# Sequence variants of a minibinder against an IS200-like transposase protein

The target was a transposase IS200-like domain-containing protein from Bacteroidota.

Target sequence: MEFDEIYFYTATINNWMPLLQSDKFKHIVLNSLIYLVKQKKIEIYGFVIMPNHIHLIWSGSKMNGKEKPFASFMKFTGHQFLDELRATDEQLLAKFKTDLKNRNYLFWQTNSLPIKVFDRKMLEQKLDYIHLNPLQAHWNLTDNPNNYYFSSCSFYEQEDKKFDWLTHYMDAM

Starting minibinder sequence: MTEREREILEEMLSLIPDEADRERFRREFGRALERGFDVATALSFAKFSLPPSDPKALAAQQAVLIALEREEERAR

This is the structural model for those sequences.
Amino acid sequence: MEFDEIYFYTATINNWMPLLQSDKFKHIVLNSLIYLVKQKKIEIYGFVIMPNHIHLIWSGSKMNGKEKPFASFMKFTGHQFLDELRATDEQLLAKFKTDLKNRNYLFWQTNSLPIKVFDRKMLEQKLDYIHLNPLQAHWNLTDNPNNYYFSSCSFYEQEDKKFDWLTHYMDAM
Amino acid sequence: MTEREREILEEMLSLIPDEADRERFRREFGRALERGFDVATALSFAKFSLPPSDPKALAAQQAVLIALEREEERAR
């Protein structure tokens, strides 16, 4: 993954657990993304936070210390998930335990592939897909994508001012 | 759809044990194609429209999608 290239990315919670069903865990994810944007490490053009996965359209701008920004995101959210579950739900925490030598818990699947976005048409297709995710019948999160707080839909459709940290894709391409 | 894409669709369906879930997968896949999504995106949309099932089946389904996306990236 290269800096200043635009990627479509899916991150899935280990074992497809609905860890992010709670708004608290969605905010852990959201706040980590906002932090990296405010620190000028990434730009985000589209997102959605689903109960068991997220989708991003984004680019990396520079290293976060010795780490690439996405590695920092995964590490930070993992630490925050662990801290919260230790305090509030040890039974759920146990479902993320792993046999890996250098860690006791794994929250994100390790087999995700960033997909380079080559042009506006491809970006617009992926953005459309992202914004339709909350309408999926199994989750039934909303009947109107603009009403789902944890997505970029209202930023594009309604110029929603709460998203002052997003970048419109037309400004990046 | 290409012959390769049909093979991948059949592989995905074979990894969905419940018949009602397979029927929903086909329906949501078709609706995604009608909206203009490419096949890889339509398969992903249909997959995530199903209720969670056995983790081994889900992992196999995800591996199929990742393999298709890698093939398409190499073809560009």

All structures and binding outcomes described here were predicted by computation, and none was measured in an experiment.

## 1. Positions 48 and 73

The first candidate changed the binder from F to G at position 48 and from E to Q at position 73. F48, in helix 3, had rested against target H53, while E73, in helix 4, had only grazed target P114 and K116.

Predicted affinity rose sharply, and this candidate became the parent sequence. G48 lightly touched target Q136, H138 and W139, and Q73 lay against target I115 and hydrogen-bonded to the backbone of K116. Elsewhere, binder D38 and Q62 gained hydrogen bonds to the target, while G36 and S44 lost theirs. Removing the ring may have relieved crowding, and the new amide could donate a hydrogen bond where glutamate could not, but neither mutation was tested alone.

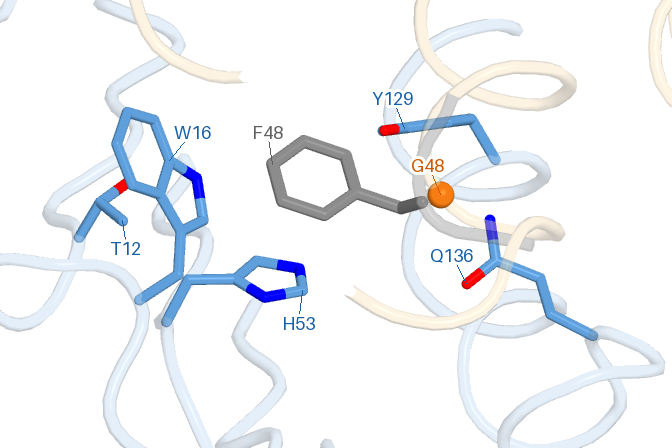
F to G at position 48, with the old side chain in gray, the new residue in orange and target residues, including H53 and Q136, in blue. The close-ups each come from a single predicted structure, whose polar contacts are dashed; the text counts only contacts that most of the models share.

## 2. Positions 45 and 66

Next came F to P at position 45 and I to Y at position 66. In helix 3, F45 had contacted target Y129, L132 and Q136, with a backbone hydrogen bond to Q136. In helix 4, I66 had leaned on target L113.

The candidate was predicted to bind much more weakly and was dropped. No reliable model of the complex emerged. Proline removes the aromatic ring and tends to disrupt helices, a plausible cause, although this pairing did not separate the mutations.

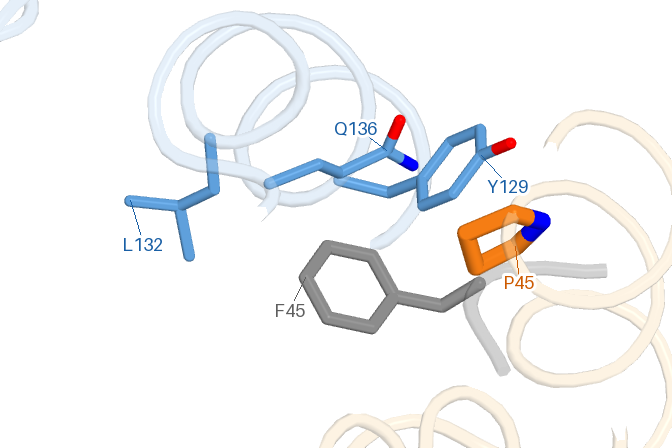
F to P at position 45, with target Y129, L132 and Q136.

## 3. Positions 36 and 49

This candidate combined G to A at position 36, in a loop, with S to T at position 49, in helix 3. G36 had made only faint contact with target Q125, as had S49 with target Q136 and H138.

Predicted affinity fell steeply, so the parent sequence was kept. The binder could not be placed with confidence, and the slight original contacts did not explain the loss. The loop may need a backbone shape that favors glycine, or branched threonine may suit the helix poorly.

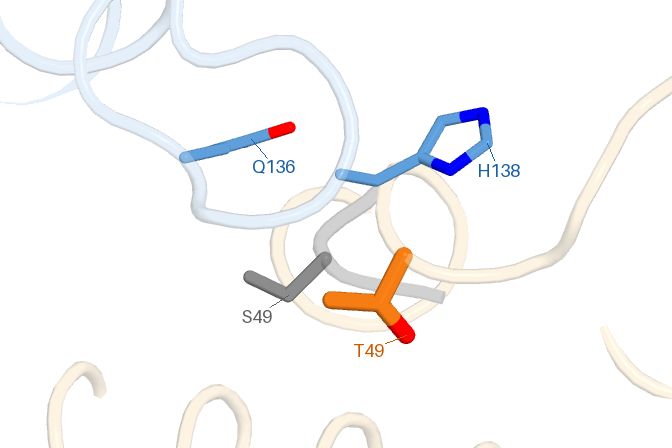
S to T at position 49, with target Q136 and H138.

## 4. Positions 58 and 70

Helix 4 received L to I at position 58 and R to K at position 70. L58 had sat against target W16, and R70 against target L113.

Weaker binding was predicted, and neither mutation was retained. I58 and K70 kept the same partners, leaving the decline unexplained by contacts. Even conservative substitutions alter shape and reach, which may have loosened the fit.

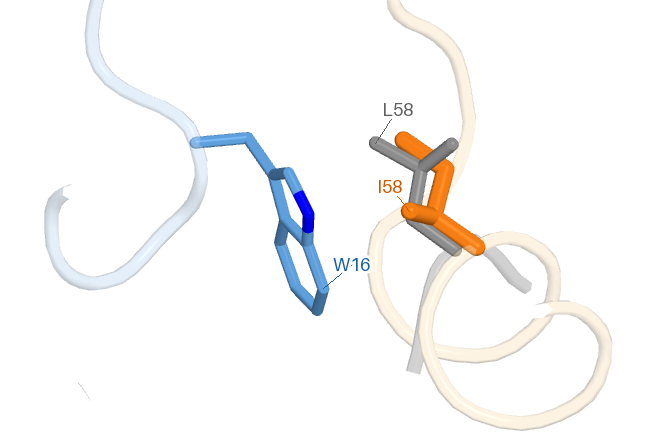
L to I at position 58, beside target W16.

## 5. Positions 41 and 62

The mutations were T to D at position 41 and Q to K at position 62. T41, in helix 3, had hydrogen-bonded to target K126 and touched Y129. Q62, in helix 4, had touched target W16 and hydrogen-bonded to Q109.

A large fall in predicted affinity left the parent sequence in place. Without a dependable bound structure, the cause remained uncertain. Both mutations put a charge where a neutral group had made a hydrogen bond, and charges are costly to pull away from water.

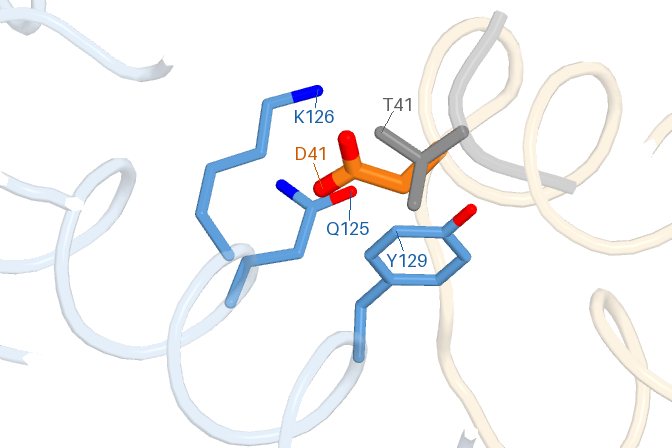
T to D at position 41, overlaid on the parent's pose, with target Q125, K126 and Y129.

## 6. Positions 45 and 48

Within helix 3, F to M at position 45 accompanied G to R at position 48. F45 had lain against target Y129, L132 and Q136, whereas G48 had just brushed target Q136, H138 and W139.

This pair was predicted to bind far more weakly and was discarded. Its position on the target was unresolved. Methionine may have replaced the flat ring poorly, or arginine may have crowded a site with little room.

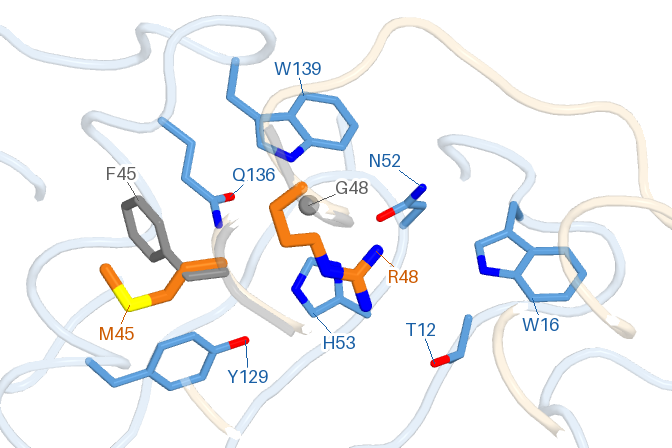
G to R at position 48 and F to M at position 45, overlaid on the parent's pose, with target residues including H53, Y129, Q136 and W139.

## 7. Positions 37 and 58

This candidate carried F to W at position 37 and L to M at position 58. From the loop before helix 3, F37 had contacted target Q125, D128, Y129 and L132. L58 had touched target W16.

It was predicted to bind more tightly and became the parent sequence. W37 kept those contacts and added a hydrogen bond to target D128, M58 stayed on target W16, and binder T41 gained a hydrogen bond to target Q125. Tryptophan offers a broad ring with an NH donor, which probably suited this partly polar patch, though methionine could also have contributed.

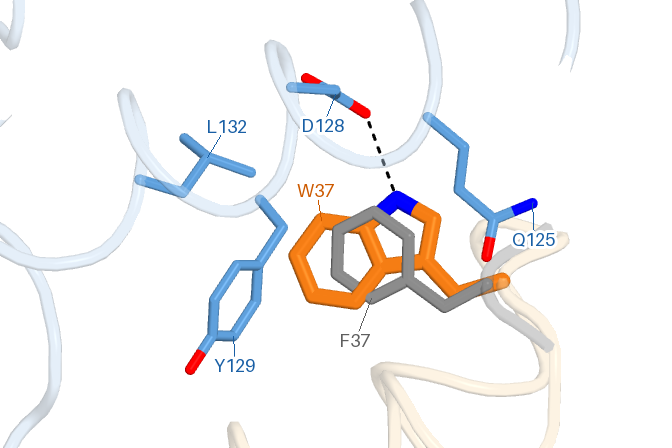
F to W at position 37, with target Q125, D128, Y129 and L132.

## 8. Positions 50 and 58

Here L to I at position 50 was paired with M to L at position 58. Loop residue L50 had scarcely reached target H138, and M58 had rested on target W16.

Predicted affinity was about the same, and the parent sequence stood. Both positions kept their contacts, while binder R24 met target A137 and binder P51 lost target H138. Restoring leucine at little apparent cost suggested that W37 had mattered more in candidate 7.

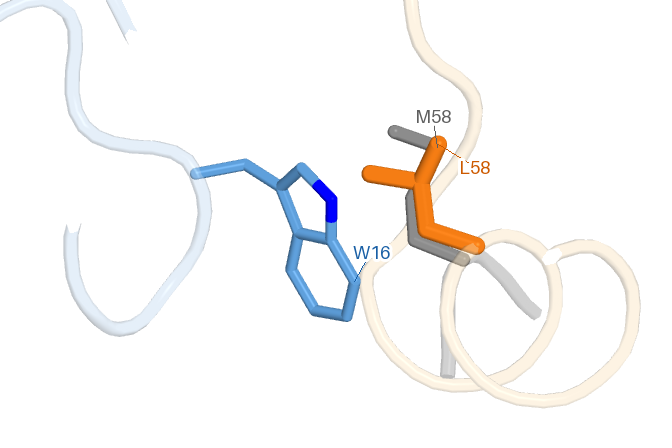
M to L at position 58, beside target W16.

## 9. Positions 63 and 66

Helix 4 was changed from A to E at position 63 and from I to Y at position 66. A63 had made no lasting target contact, while I66 had touched target N111 and L113.

Predicted affinity rose, and both mutations entered the parent sequence. E63 grazed target N111, and Y66 lay against target S112 and L113. Binder P55 gained contact with target N15, while binder Q62 lost a hydrogen bond to target N111. The larger ring may have covered this target loop better, although E63's share was unknown. Tyrosine's acceptance here also pointed to proline as the likelier problem in candidate 2.

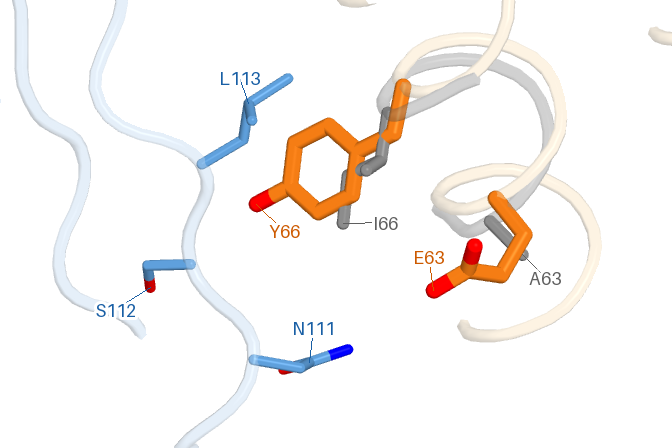
I to Y at position 66 and A to E at position 63, with target N111, S112 and L113.

## 10. Positions 35 and 62

R to G at position 35 came with Q to I at position 62. R35, in helix 2, had formed a salt bridge with target D128 and touched L132. Q62 had contacted target W16 and hydrogen-bonded to Q109.

The prediction was for much weaker binding, and the candidate was set aside. No trustworthy bound arrangement was found. Neither replacement could make the old polar interaction, and glycine can destabilize a helix, so either may have contributed.

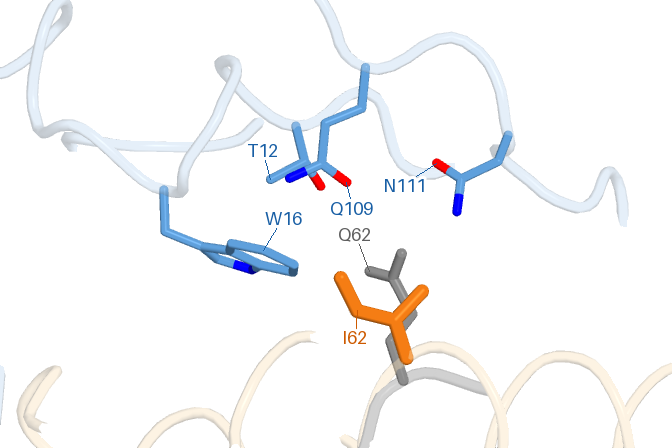
Q to I at position 62, overlaid on the parent's pose, with target T12, W16, Q109 and N111.

## 11. Positions 62 and 75

The next pair was Q to K at position 62 and A to R at position 75, both in helix 4. Q62 had engaged target W16 and Q109, while A75 had no consistent target partner.

Predicted affinity held roughly steady, and the parent sequence was unchanged. K62 hydrogen-bonded to target Q109 and N111, R75 found no stable contact, and the backbone at binder G48 and L50 gained hydrogen bonds to target H138. Lysine apparently could stand in as a donor, making D41 the stronger suspect in candidate 5.

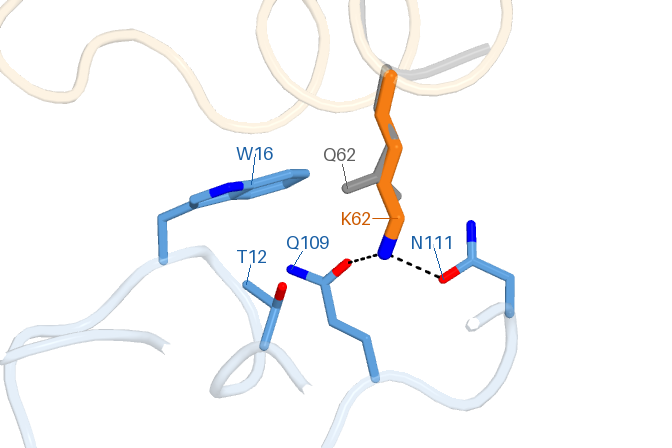
Q to K at position 62, with target T12, W16, Q109 and N111.

## 12. Positions 41 and 66

This candidate introduced T to K at position 41 and Y to R at position 66. T41 had hydrogen-bonded to target Q125 and K126 and touched Y129. Y66 had covered target S112 and L113.

Predicted affinity fell sharply, and neither mutation was kept. The modelled complex was too uncertain to read. Candidates with either charge at position 41 had now fared badly, suggesting a need for a small, neutral side chain, though both carried a second mutation.

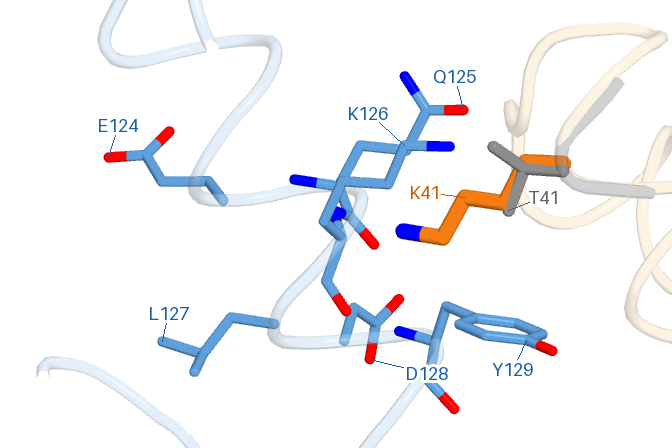
T to K at position 41, overlaid on the parent's pose, with target residues including Q125, K126 and Y129.

## 13. Positions 52 and 55

The mutations were P to K at position 52, in a loop, and P to I at position 55, in helix 4. P52 had touched target H138, and P55 had touched target N15 and W16.

The candidate was predicted to bind about as tightly as the parent sequence, which was retained. K52 hydrogen-bonded to the backbone of target N15, I55 kept proline's partners, and binder Y66 lost target S112. Gains and losses may have balanced.

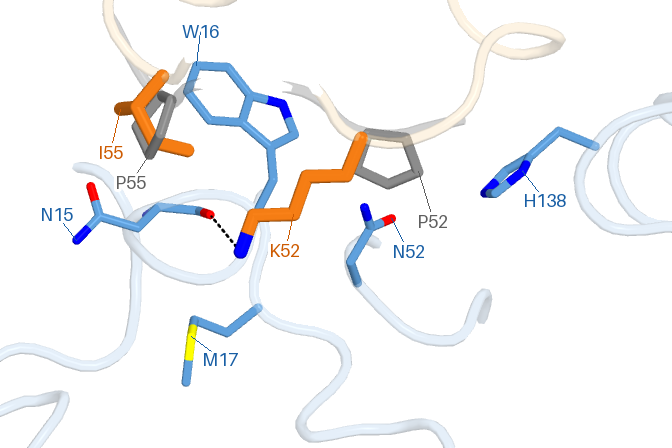
P to I at position 55 and P to K at position 52, with target residues including N15, W16 and H138.

## 14. Positions 44 and 73

S to F at position 44 was combined with Q to Y at position 73. S44, in helix 3, had touched and hydrogen-bonded to target Y129. Q73 had contacted target I115 and K116, bonding to the latter's backbone.

Predicted affinity fell, so the parent sequence stayed. F44 still touched target Y129, and Y73 lay against target K116 and F118, but both hydrogen bonds were gone. Added aromatic surface apparently did not compensate.

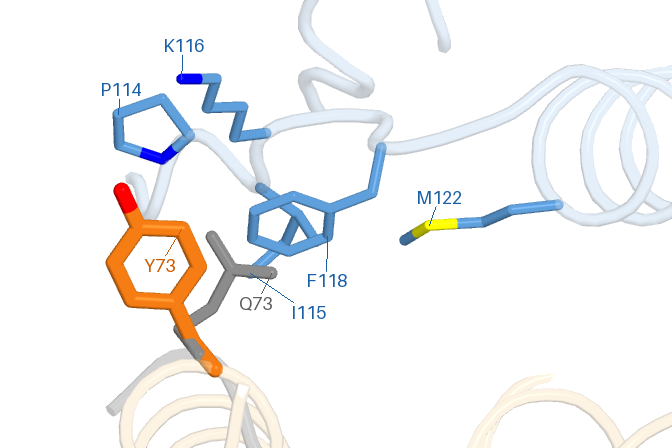
Q to Y at position 73, with target residues including I115, K116 and F118.

## 15. Positions 58 and 59

Neighbors in helix 4 changed together, M to Q at position 58 and A to I at position 59. Both old residues had rested on target W16.

There was little change in predicted affinity, and the mutations were not carried forward. Q58 and I59 both contacted target W16, while binder P55 lost that contact. The target's broad ring seemed to accept varied neighbors.

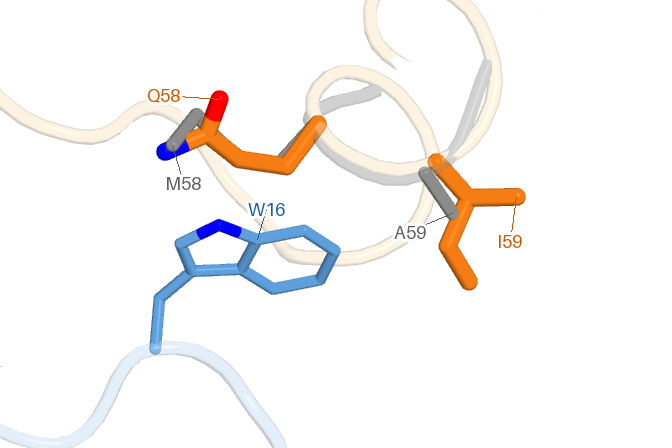
M to Q at position 58 and A to I at position 59, beside target W16.

## 16. Positions 37 and 73

This candidate had W to L at position 37 and Q to F at position 73. W37 had contacted target Q125, D128, Y129 and L132, hydrogen-bonding to D128. Q73 had touched target I115 and K116 and bonded to the K116 backbone.

It was predicted to bind far more weakly and was not adopted. L37 lost target Q125, F73 rested only on target F118, and neither hydrogen bond survived. Binder R35 lost its salt bridge and T41 its hydrogen bonds. New contacts from binder E28, G36 and E69 to target A137, Q125 and K126, respectively, apparently could not replace this polar network.

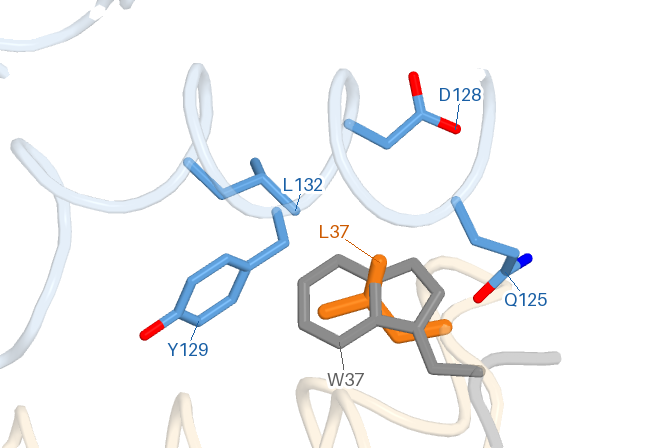
W to L at position 37, with target Q125, D128, Y129 and L132.

## What the predictions favored

Candidate 9 was the best overall, with a confidently modelled interface and much higher predicted affinity than the start. It carried G48 and Q73 from candidate 1, W37 and M58 from candidate 7, and its own E63 and Y66.

Final sequence: MTEREREILEEMLSLIPDEADRERFRREFGRALERGWDVATALSFAKGSLPPSDPKAMAAQQEVLYALEREEQRAR

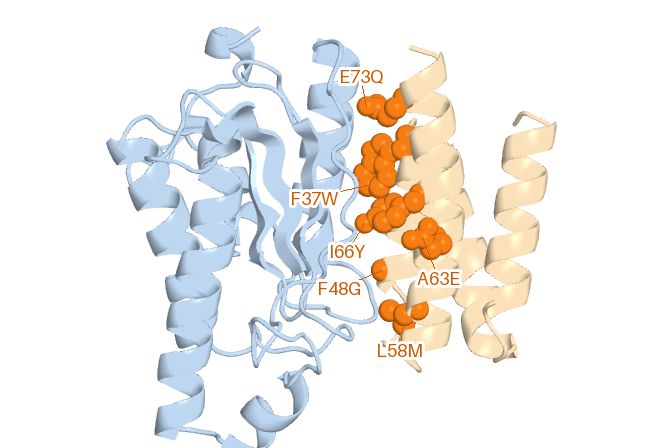
The final complex, with the target in pale blue, the binder in pale orange and side chains that differ from the start as orange spheres.

Against the target's Q125 to L132 region, the predictions favored aromatic binder residues surrounded by polar contacts: a hydrogen-bonding ring at 37, phenylalanine at 45, arginine at 35 and small hydroxyl side chains at 41 and 44. Glycine was favored nearby at 48.

Along binder helix 4, they favored a hydrogen-bond donor at 62 for target Q109, tyrosine at 66 and arginine at 70 against target L113, and an amide at 73 for the target K116 backbone. Binder positions 55, 58 and 59, around target W16, were more permissive.

The predictions argued against charge at binder position 41, replacing F45, bulk at 48, aromatic rings at 44 or 73, and changing G36 and S49 together. Because mutations always came in pairs, each single-position preference remained an inference.